# Substitutions in a nanobody against an Spx/MgsR family regulator

The target is a transcriptional regulator of the Spx/MgsR family from Bacillota.

Target sequence: MKALLIGYKSCSTCKKTEKFLEEKKIDYKFQDVKEEKPEKDQIKDLYEKSGLEIKKFFNTSGQIYRKLNLKDKLKDMTEDEKLDLLASDGMLLKRPILVYGDDVVVGRLNIEKYFEK

Starting nanobody, numbered sequentially along the chain: EVQLVESGGGLVQPGGSLRLSCAASGRTSNTVFMGWYRQAPGKGRELVAGILSTGLILGYADSVKGRFTISRDNAKNTLYLQMNSLRPEDTAVYYCAFIAYYESEDGDDVVEYWGQGTLVTVSS

In silico complex, binder last:
């Protein structure tokens, strides 16, 4: 079974996650959020399969999230508008995201936990 | 680097209109956000309106909703702010800003480019 790891190639957290998957011998493909930007349909599928709140899919540690005050702006947006926003710029997407079978796991530590059970 | 030049400011009576322009030149690739900010005397700089490089509008400051409109012309690489029904409290220096990503170890770093500002004075 082949995993999909969605992230940014220069991101240290994403690189650490790749090393973790390789050490665990998990077969995976890497999707770079800039070179292969996730489109709205893909993001919607990730969101729906994850069972997480849509807010968890935003890169809240990023400078652009803070400089645009997205914390406050998201409060006034519909779910569809939030999906449009995430699709507008792959760097707004929280990373890394693991897709493994039917499971969607967001964040390095959660991905590591996923494989520890 | 990016160079930004604002124009269109001036003196206008309450209820009047102005259209601000921000002409961008240089390398505008990797721009993610373009916005208008303003700074009134004795106050901090506030975001008035913003638009993403994809055209998605991030809304307006509550104080300008329904009166101001942000737009852009991609062919001319120009950002606009149409200001209608101007009030004395809109008096400020208006700045154009572009935010772009740049290569860094974590990839989350941005650079901000700012224009020189254009003064808008609304008074009788």
């Amino acid at each position: 079974m082949k995993a999909l790891l969605i992230g940014y190639k220069s991101c240290s957290t994403c690189k650490k996650t790749e090393k973790f998957l390789e050490e665990k011998k998990i077969d995976y493909k890497f999707q770079d959020v800039k070179e292969e930007k996730p489109e709205k349909d893909q993001i919607k599928d990730l969101y729906e399969k994850s069972g997480l709140e849509i807010k968890k899919f935003f890169n809240t540690s990023g400078q652009i999230y803070r400089k645009l005050n997205l914390k406050d702006k998201l409060k006034d947006m519909t779910e569809d508008e939030k999906l449009d926003l995430l699709a507008s710029d792959g760097m707004l997407l929280k990373r890394p995201i693991l897709v493994y079978g039917d499971d969607v796991v967001v964040g390095r530590l959660n991905i590591e936990k996923y494989f520890e059970k | 680097e990016v160079q930004l030049v604002e124009s269109g400011g001036g003196l206008v009576q309450p209820g009047g209109s102005l259209r601000l322009s921000c002409a961008a030149s240089g390398r505008t690739s990797n721009t993610v956000f373009m916005g208008w900010y303003r700074q009134a005397p004795g106050k901090g700089r506030e975001l008035v309106a913003g638009i993403l490089s994809t055209g998605l509008i991030l809304g307006y400051a509550d104080s300008v909703k329904g009166r101001f409109t942000i737009s852009r012309d991609n062919a001319k690489n120009t950002l606009y702010l149409q200001m209608n029904s101007l009030r004395p409290e809109d008096t400020a220096v208006y700045y154009c800003a572009f935010i772009a990503y740049y290569e860094s170890e974590d990839g989350d770093d941005v650079v901000e480019y700012w224009g020189q500002g254009t003064l808008v004075t609304v008074s009788s």

All structures and effects described here are computed predictions, and real binding may differ.

## CDR1 and CDR3

The first step puts valine in place of the binder's Phe33 and glutamate in place of its Asp106. This variant should bind less tightly than the starting design. In the original, Phe33 rests against target Leu68, while Asp106 hydrogen-bonds to target Ser12 and, through its backbone, Arg95. The variant has no reliable pose, and neither substitution can be blamed alone.

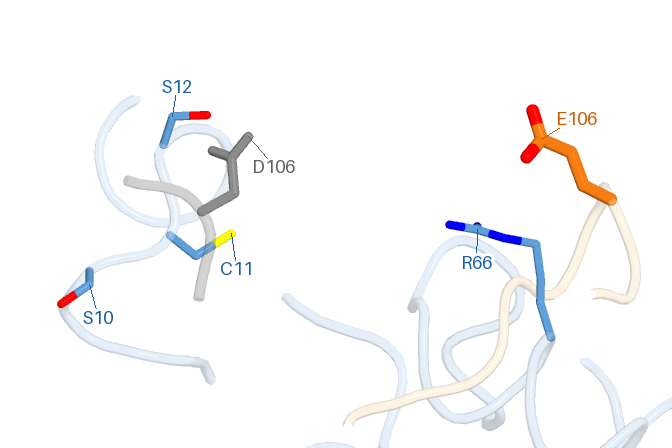
Glutamate in place of Asp106, overlaid on the earlier pose near target Ser10, Cys11, Ser12 and Arg66, with the old side chain gray, the new one orange and the target blue. Here and below, any dashes link polar atoms that lie close in one sampled model; the text follows the consensus of the predictions, so the two can differ.

With glutamate in place of Asp108, predicted affinity is maintained. Aspartate hydrogen-bonds to target Asn59, touches Gly62 and forms a salt bridge with Arg95. The longer glutamate keeps the bridge but lies against Met91 and Arg95, apparently an even trade. Asp108 stays.

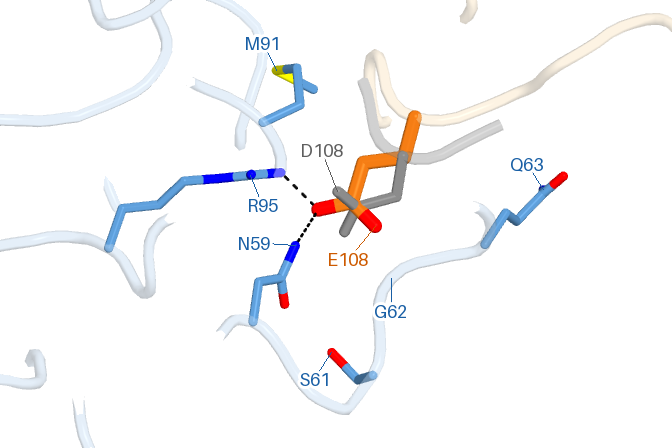
Glutamate in place of Asp108, with target Asn59, Gly62, Met91 and Arg95.

Next come glutamine in place of Tyr101 and serine in place of Asp106: predicted binding deteriorates. The tyrosine covers target Ile64, Asp89 and Met91 and hydrogen-bonds to Asp89. Losing its ring could be costly, but the Ser12 partner at position 106 changes too, and no dependable pose emerges to separate the effects.

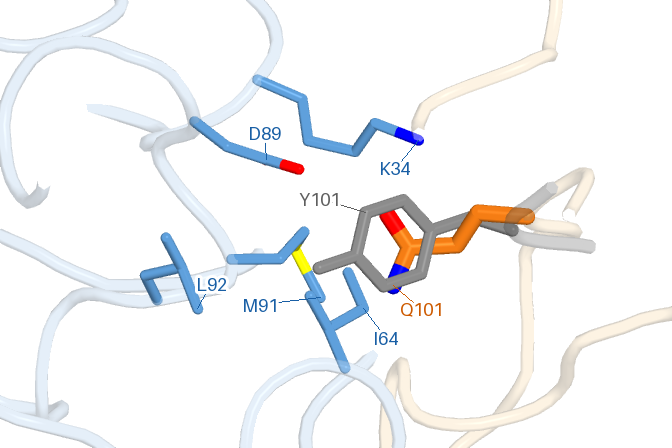
Glutamine in place of Tyr101, with target Lys34, Ile64, Asp89, Met91 and Leu92.

With histidine in place of Asp109, computed affinity turns out lower. Aspartate hydrogen-bonds to target Gln63, and a bulkier, mostly neutral ring may be a poor replacement. The variant's placement is too uncertain to confirm this.

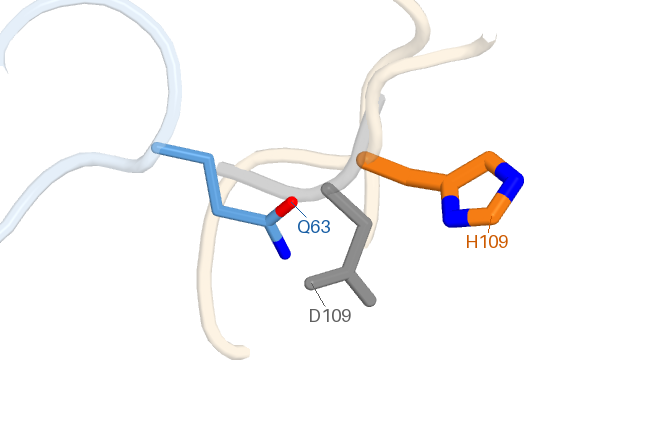
Histidine in place of Asp109, beside target Gln63.

The mutant with glycine in place of Asp108 and proline in place of Val110 should bind about as well as the starting design, still the best design so far. Glycine gives up the Arg95 bridge and only grazes target Lys34. Proline, having no amide hydrogen, loses valine's backbone bond to target Gln63 but adds Ile64 to its contacts with Gln63 and Lys67. The pose shifts: binder Val32 leaves Ile64, Leu52 settles against target Leu85 and Ser88, and Ser53 bonds to the Ser88 backbone. Gains may offset losses, and neither substitution is kept.

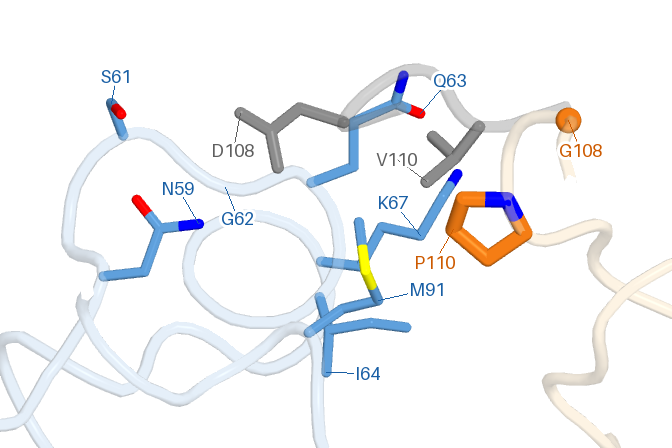
Proline in place of Val110 and glycine in place of Asp108, with target Asn59, Gln63, Ile64 and Lys67.

A variant with valine in place of Phe33 and arginine in place of Ser104 should bind less tightly than the best design so far. Ser104 has no stable target contact to lose, and again the complex cannot be placed reliably. Both Val33 variants fare worse, which suggests that target Leu68 needs a larger partner, though valine is never tested alone.

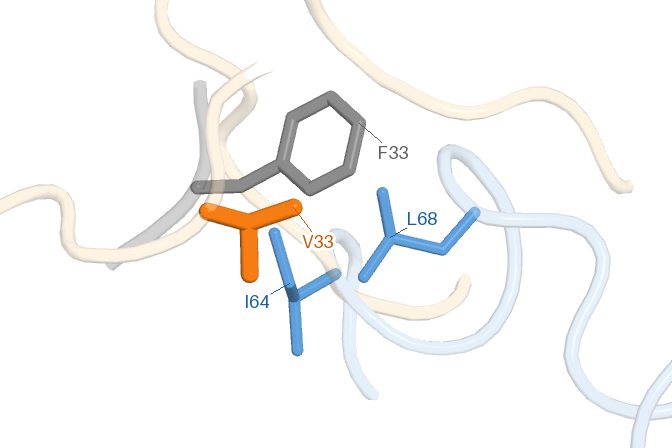
Valine in place of Phe33, overlaid on the earlier pose beside target Ile64 and Leu68.

## CDR2 and the flanking loops

With methionine in place of Leu52, predicted affinity increases greatly. Leucine only skims target Leu68, Leu85 and Ser88, whereas methionine sits firmly against Ser88. An unbranched, flexible side chain may fit this helical surface more easily, though the modest change in contacts does not explain so large a gain. This becomes the best design so far.

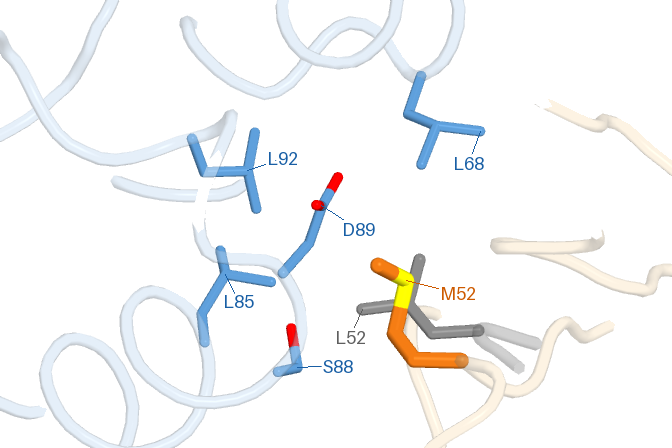
Methionine in place of Leu52, with target Leu68, Leu85, Ser88, Asp89 and Leu92.

Then comes serine in place of Thr54: predicted binding holds steady. Both residues lie against target Ser88, so threonine's extra methyl group seems to matter little. Thr54 stays.

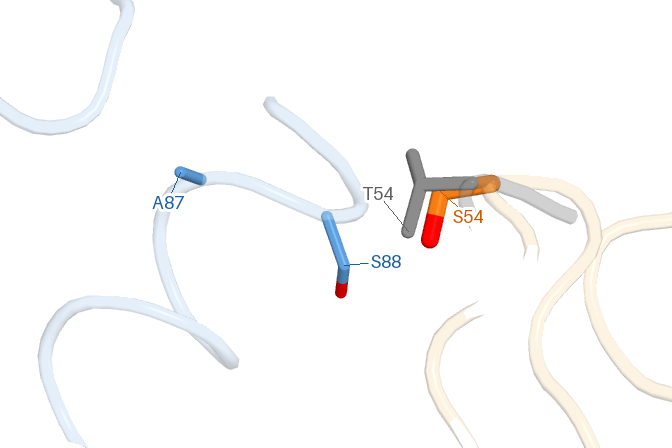
Serine in place of Thr54, beside target Ala87 and Ser88.

With tyrosine in place of Phe33 and arginine in place of Glu105, computed affinity turns out lower. Tyrosine keeps the contact with target Leu68, and arginine, like glutamate, only brushes target Tyr8 and Ser10. Binder Met52 even gains contact with Leu68 and Leu85. The contacts do not explain the decline, which might reflect the added hydroxyl or the reversed charge near a lysine-rich target.

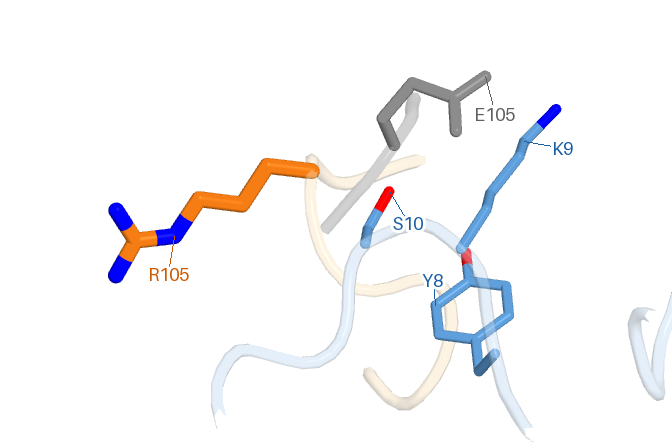
Arginine in place of Glu105, near target Tyr8, Lys9 and Ser10.

The mutant with asparagine in place of Ser53 and serine in place of Leu56 should bind far less avidly than the best design so far. Position 53 hardly reaches target Ser88 in either form. Leu56, however, covers target Asp84, Leu85 and Ser88, while serine merely grazes Asp84. Binder Met52 picks up Leu85, but Asp108 loses its bridge to target Arg95. Lost nonpolar surface at 56 is a plausible cause, although this pair does not isolate it.

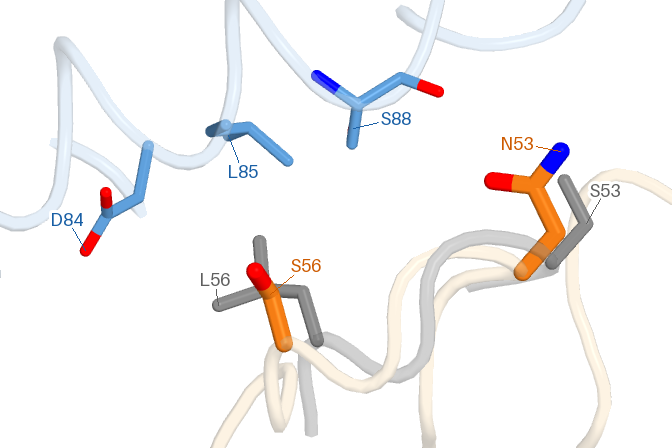
Serine in place of Leu56 and asparagine in place of Ser53, with target Asp84, Leu85 and Ser88.

The variant with lysine in place of Val32 should bind less tightly. Valine touches target Ile64 and Asp89, while lysine keeps only Asp89 and forms no salt bridge with it. In CDR3, Gly107 gains a backbone bond to target Lys34, but the Asp108 bridge to Arg95 and the Asp109 bond to Gln63 disappear. A compact nonpolar residue seems better suited to the edge of Ile64.

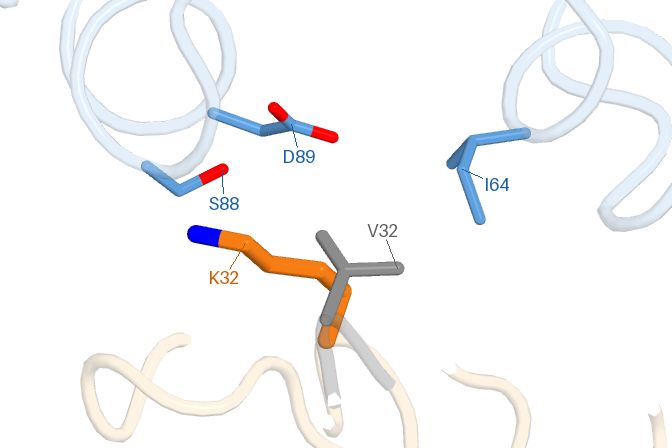
Lysine in place of Val32, with target Ile64, Ser88 and Asp89.

## Position 108 and the CDR2 contact patch

With glutamate in place of Asp108, now alongside Met52, predicted affinity is again maintained. Both acids form the salt bridge with target Arg95. Glutamate also reaches target Tyr8 and Met91, to no evident benefit, and is not kept at this step.

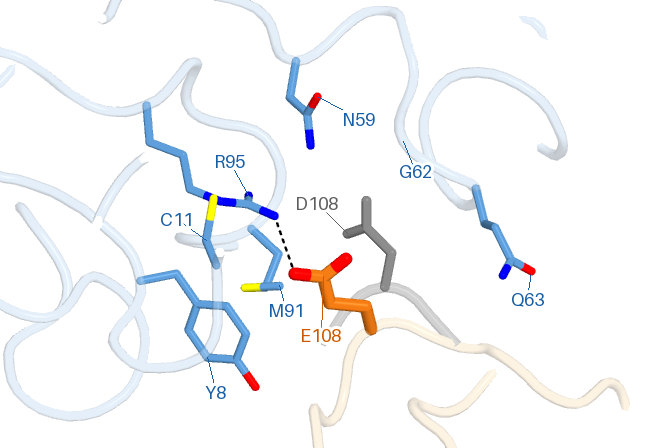
Glutamate in place of Asp108, with target Tyr8, Met91 and Arg95.

The next step pairs phenylalanine in place of Leu56 with glutamate in place of Asp108: predicted binding improves. The ring keeps leucine's contacts with target Asp84 and Leu85, leaves Ser88 and extends to Met77 and Glu81. Glutamate makes the same contacts as in the previous step. Binder Met52 gains Leu85, and Gly107 gains a backbone bond to target Lys34. Since glutamate alone is neutral, the benefit probably comes from phenylalanine's broader surface. Both substitutions are carried forward.

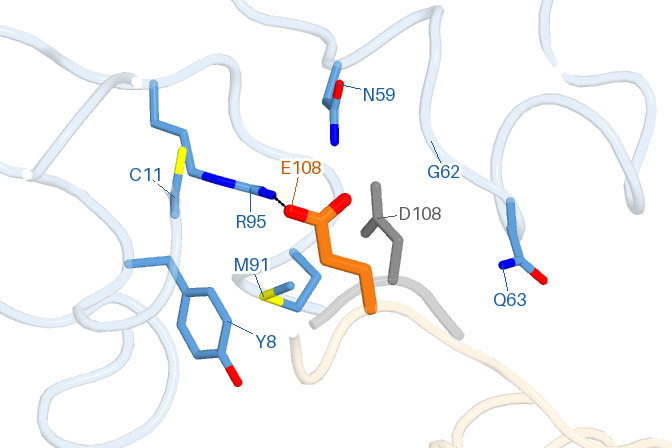
Glutamate in place of Asp108, with target Tyr8, Gln63, Met91 and Arg95 among the residues drawn.

With isoleucine in place of Leu58, computed affinity turns out much lower. Leucine nestles among target Leu68, Leu70, Lys73 and Leu85, whereas isoleucine contacts only Met77. The bonds from binder Gly107 to Lys34 and Asp109 to Gln63 also go. The two side chains are isomers, so shape is the likely issue: branching next to the backbone appears to prevent the same fit.

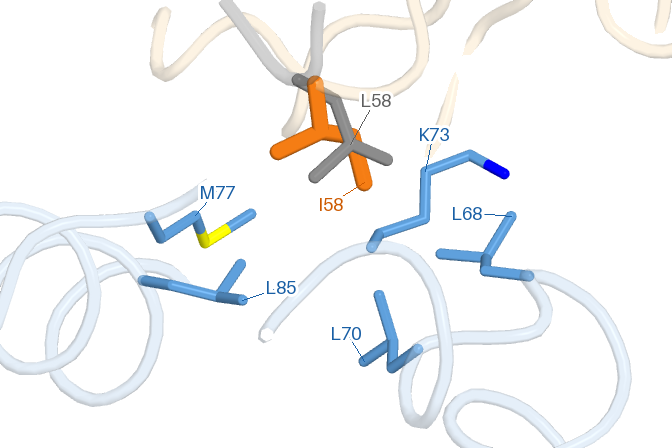
Isoleucine in place of Leu58, with target Leu68, Leu70, Lys73, Met77 and Leu85.

The mutant with isoleucine in place of Phe56 should bind far less avidly than the best design so far. Of the ring's target partners, only Asp84 remains, and Met77, Glu81 and Leu85 are lost. Binder Met52 leaves Ser88, and Gly107 loses its bond to Lys34. Hydrophobicity alone seems insufficient here without the reach to cover Leu85.

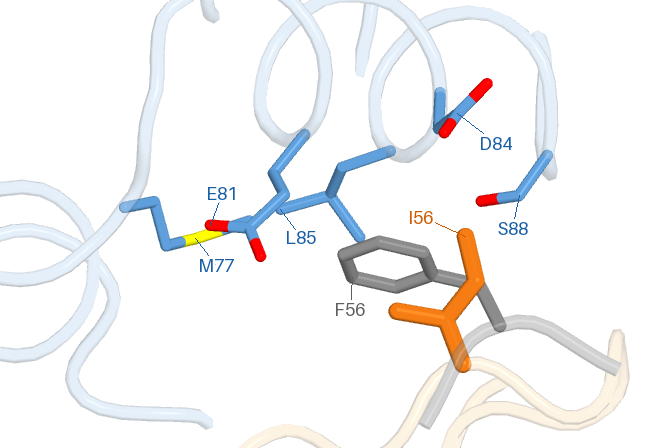
Isoleucine in place of Phe56, with target Met77, Glu81, Asp84, Leu85 and Ser88.

## CDR3 and CDR2 along the target's helices

A variant with leucine in place of Ile99 and asparagine in place of Asp106 should bind more tightly than the best design so far. In the current pose, Ile99 only skims target Ile64 and Leu68, while leucine fits closely against both and against Lys67. Asp106 by now just brushes target Tyr8 and Ser10, and asparagine brushes only Ser10. Binder Tyr102 gains a backbone bond to target Lys34. Closer packing at 99 is an appealing explanation, but removing the charge at 106 may also contribute. Both substitutions are carried forward.

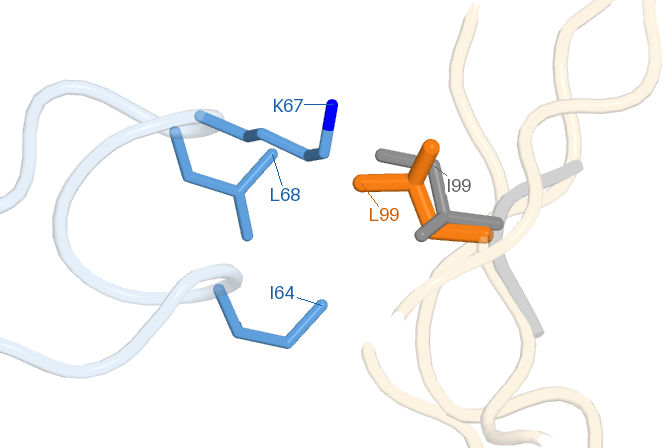
Leucine in place of Ile99, with target Ile64, Lys67 and Leu68.

With tyrosine in place of Thr54 and glutamine in place of Phe56, predicted affinity decreases sharply. Tyrosine keeps target Ser88 and adds Lys37. Glutamine touches Asp84 and Ser88 but misses the ring's partners Met77, Glu81 and Leu85. Binder Tyr102 and Gly107 lose their bonds to Lys34, and Glu108 leaves target Tyr8. This fits a need for nonpolar reach at 56, though the bulky tyrosine may share responsibility. Neither is kept.

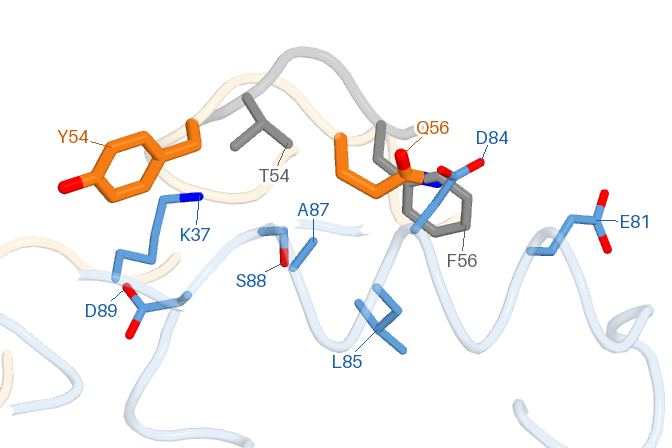
Glutamine in place of Phe56 and tyrosine in place of Thr54, with target Lys37, Glu81, Asp84, Leu85 and Ser88.

## The resulting interface

The best design overall carries Met52, Phe56, Leu99, Asn106 and Glu108. Its interface is modelled with confidence, and it is predicted to bind far more tightly than the starting nanobody.

Final sequence: EVQLVESGGGLVQPGGSLRLSCAASGRTSNTVFMGWYRQAPGKGRELVAGIMSTGFILGYADSVKGRFTISRDNAKNTLYLQMNSLRPEDTAVYYCAFLAYYESENGEDVVEYWGQGTLVTVSS

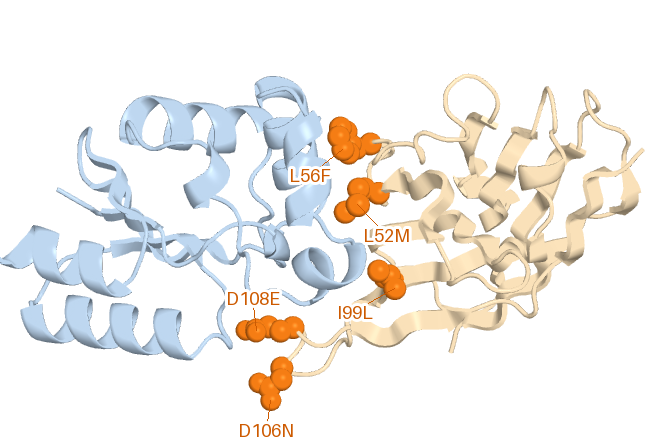
The final complex, with the target pale blue, the binder pale orange and the side chains that differ from the start as orange spheres.

The predictions favor well-shaped nonpolar side chains against the target's helices. In CDR2, that means flexible methionine at 52 against Leu85 and Ser88, a broad aromatic ring at 56 reaching Met77 and Leu85, and leucine at 58 among Leu68, Leu70, Lys73 and Leu85. Threonine and serine serve equally at 54. The patch around target Ile64 and Leu68 is covered by binder Val32, Phe33, Leu99 and Tyr101, although the evidence for the last three comes from paired substitutions.

Polar contacts from CDR3 complete the interface. Asp109 and the Val110 backbone bond to target Gln63, Tyr101 bonds to Asp89, and the Tyr102 and Gly107 backbones bond to Lys34. Glu112, which is never varied, pairs with Lys67. Either acid at 108 can pair with Arg95, though one variant matches the starting design without that bridge.

The predictions most clearly disfavor isoleucine at 56 or 58, lysine at 32 and histidine at 109. Polar residues at 56, glutamine at 101 and valine or tyrosine at 33 also look unpromising, but appear only alongside other substitutions.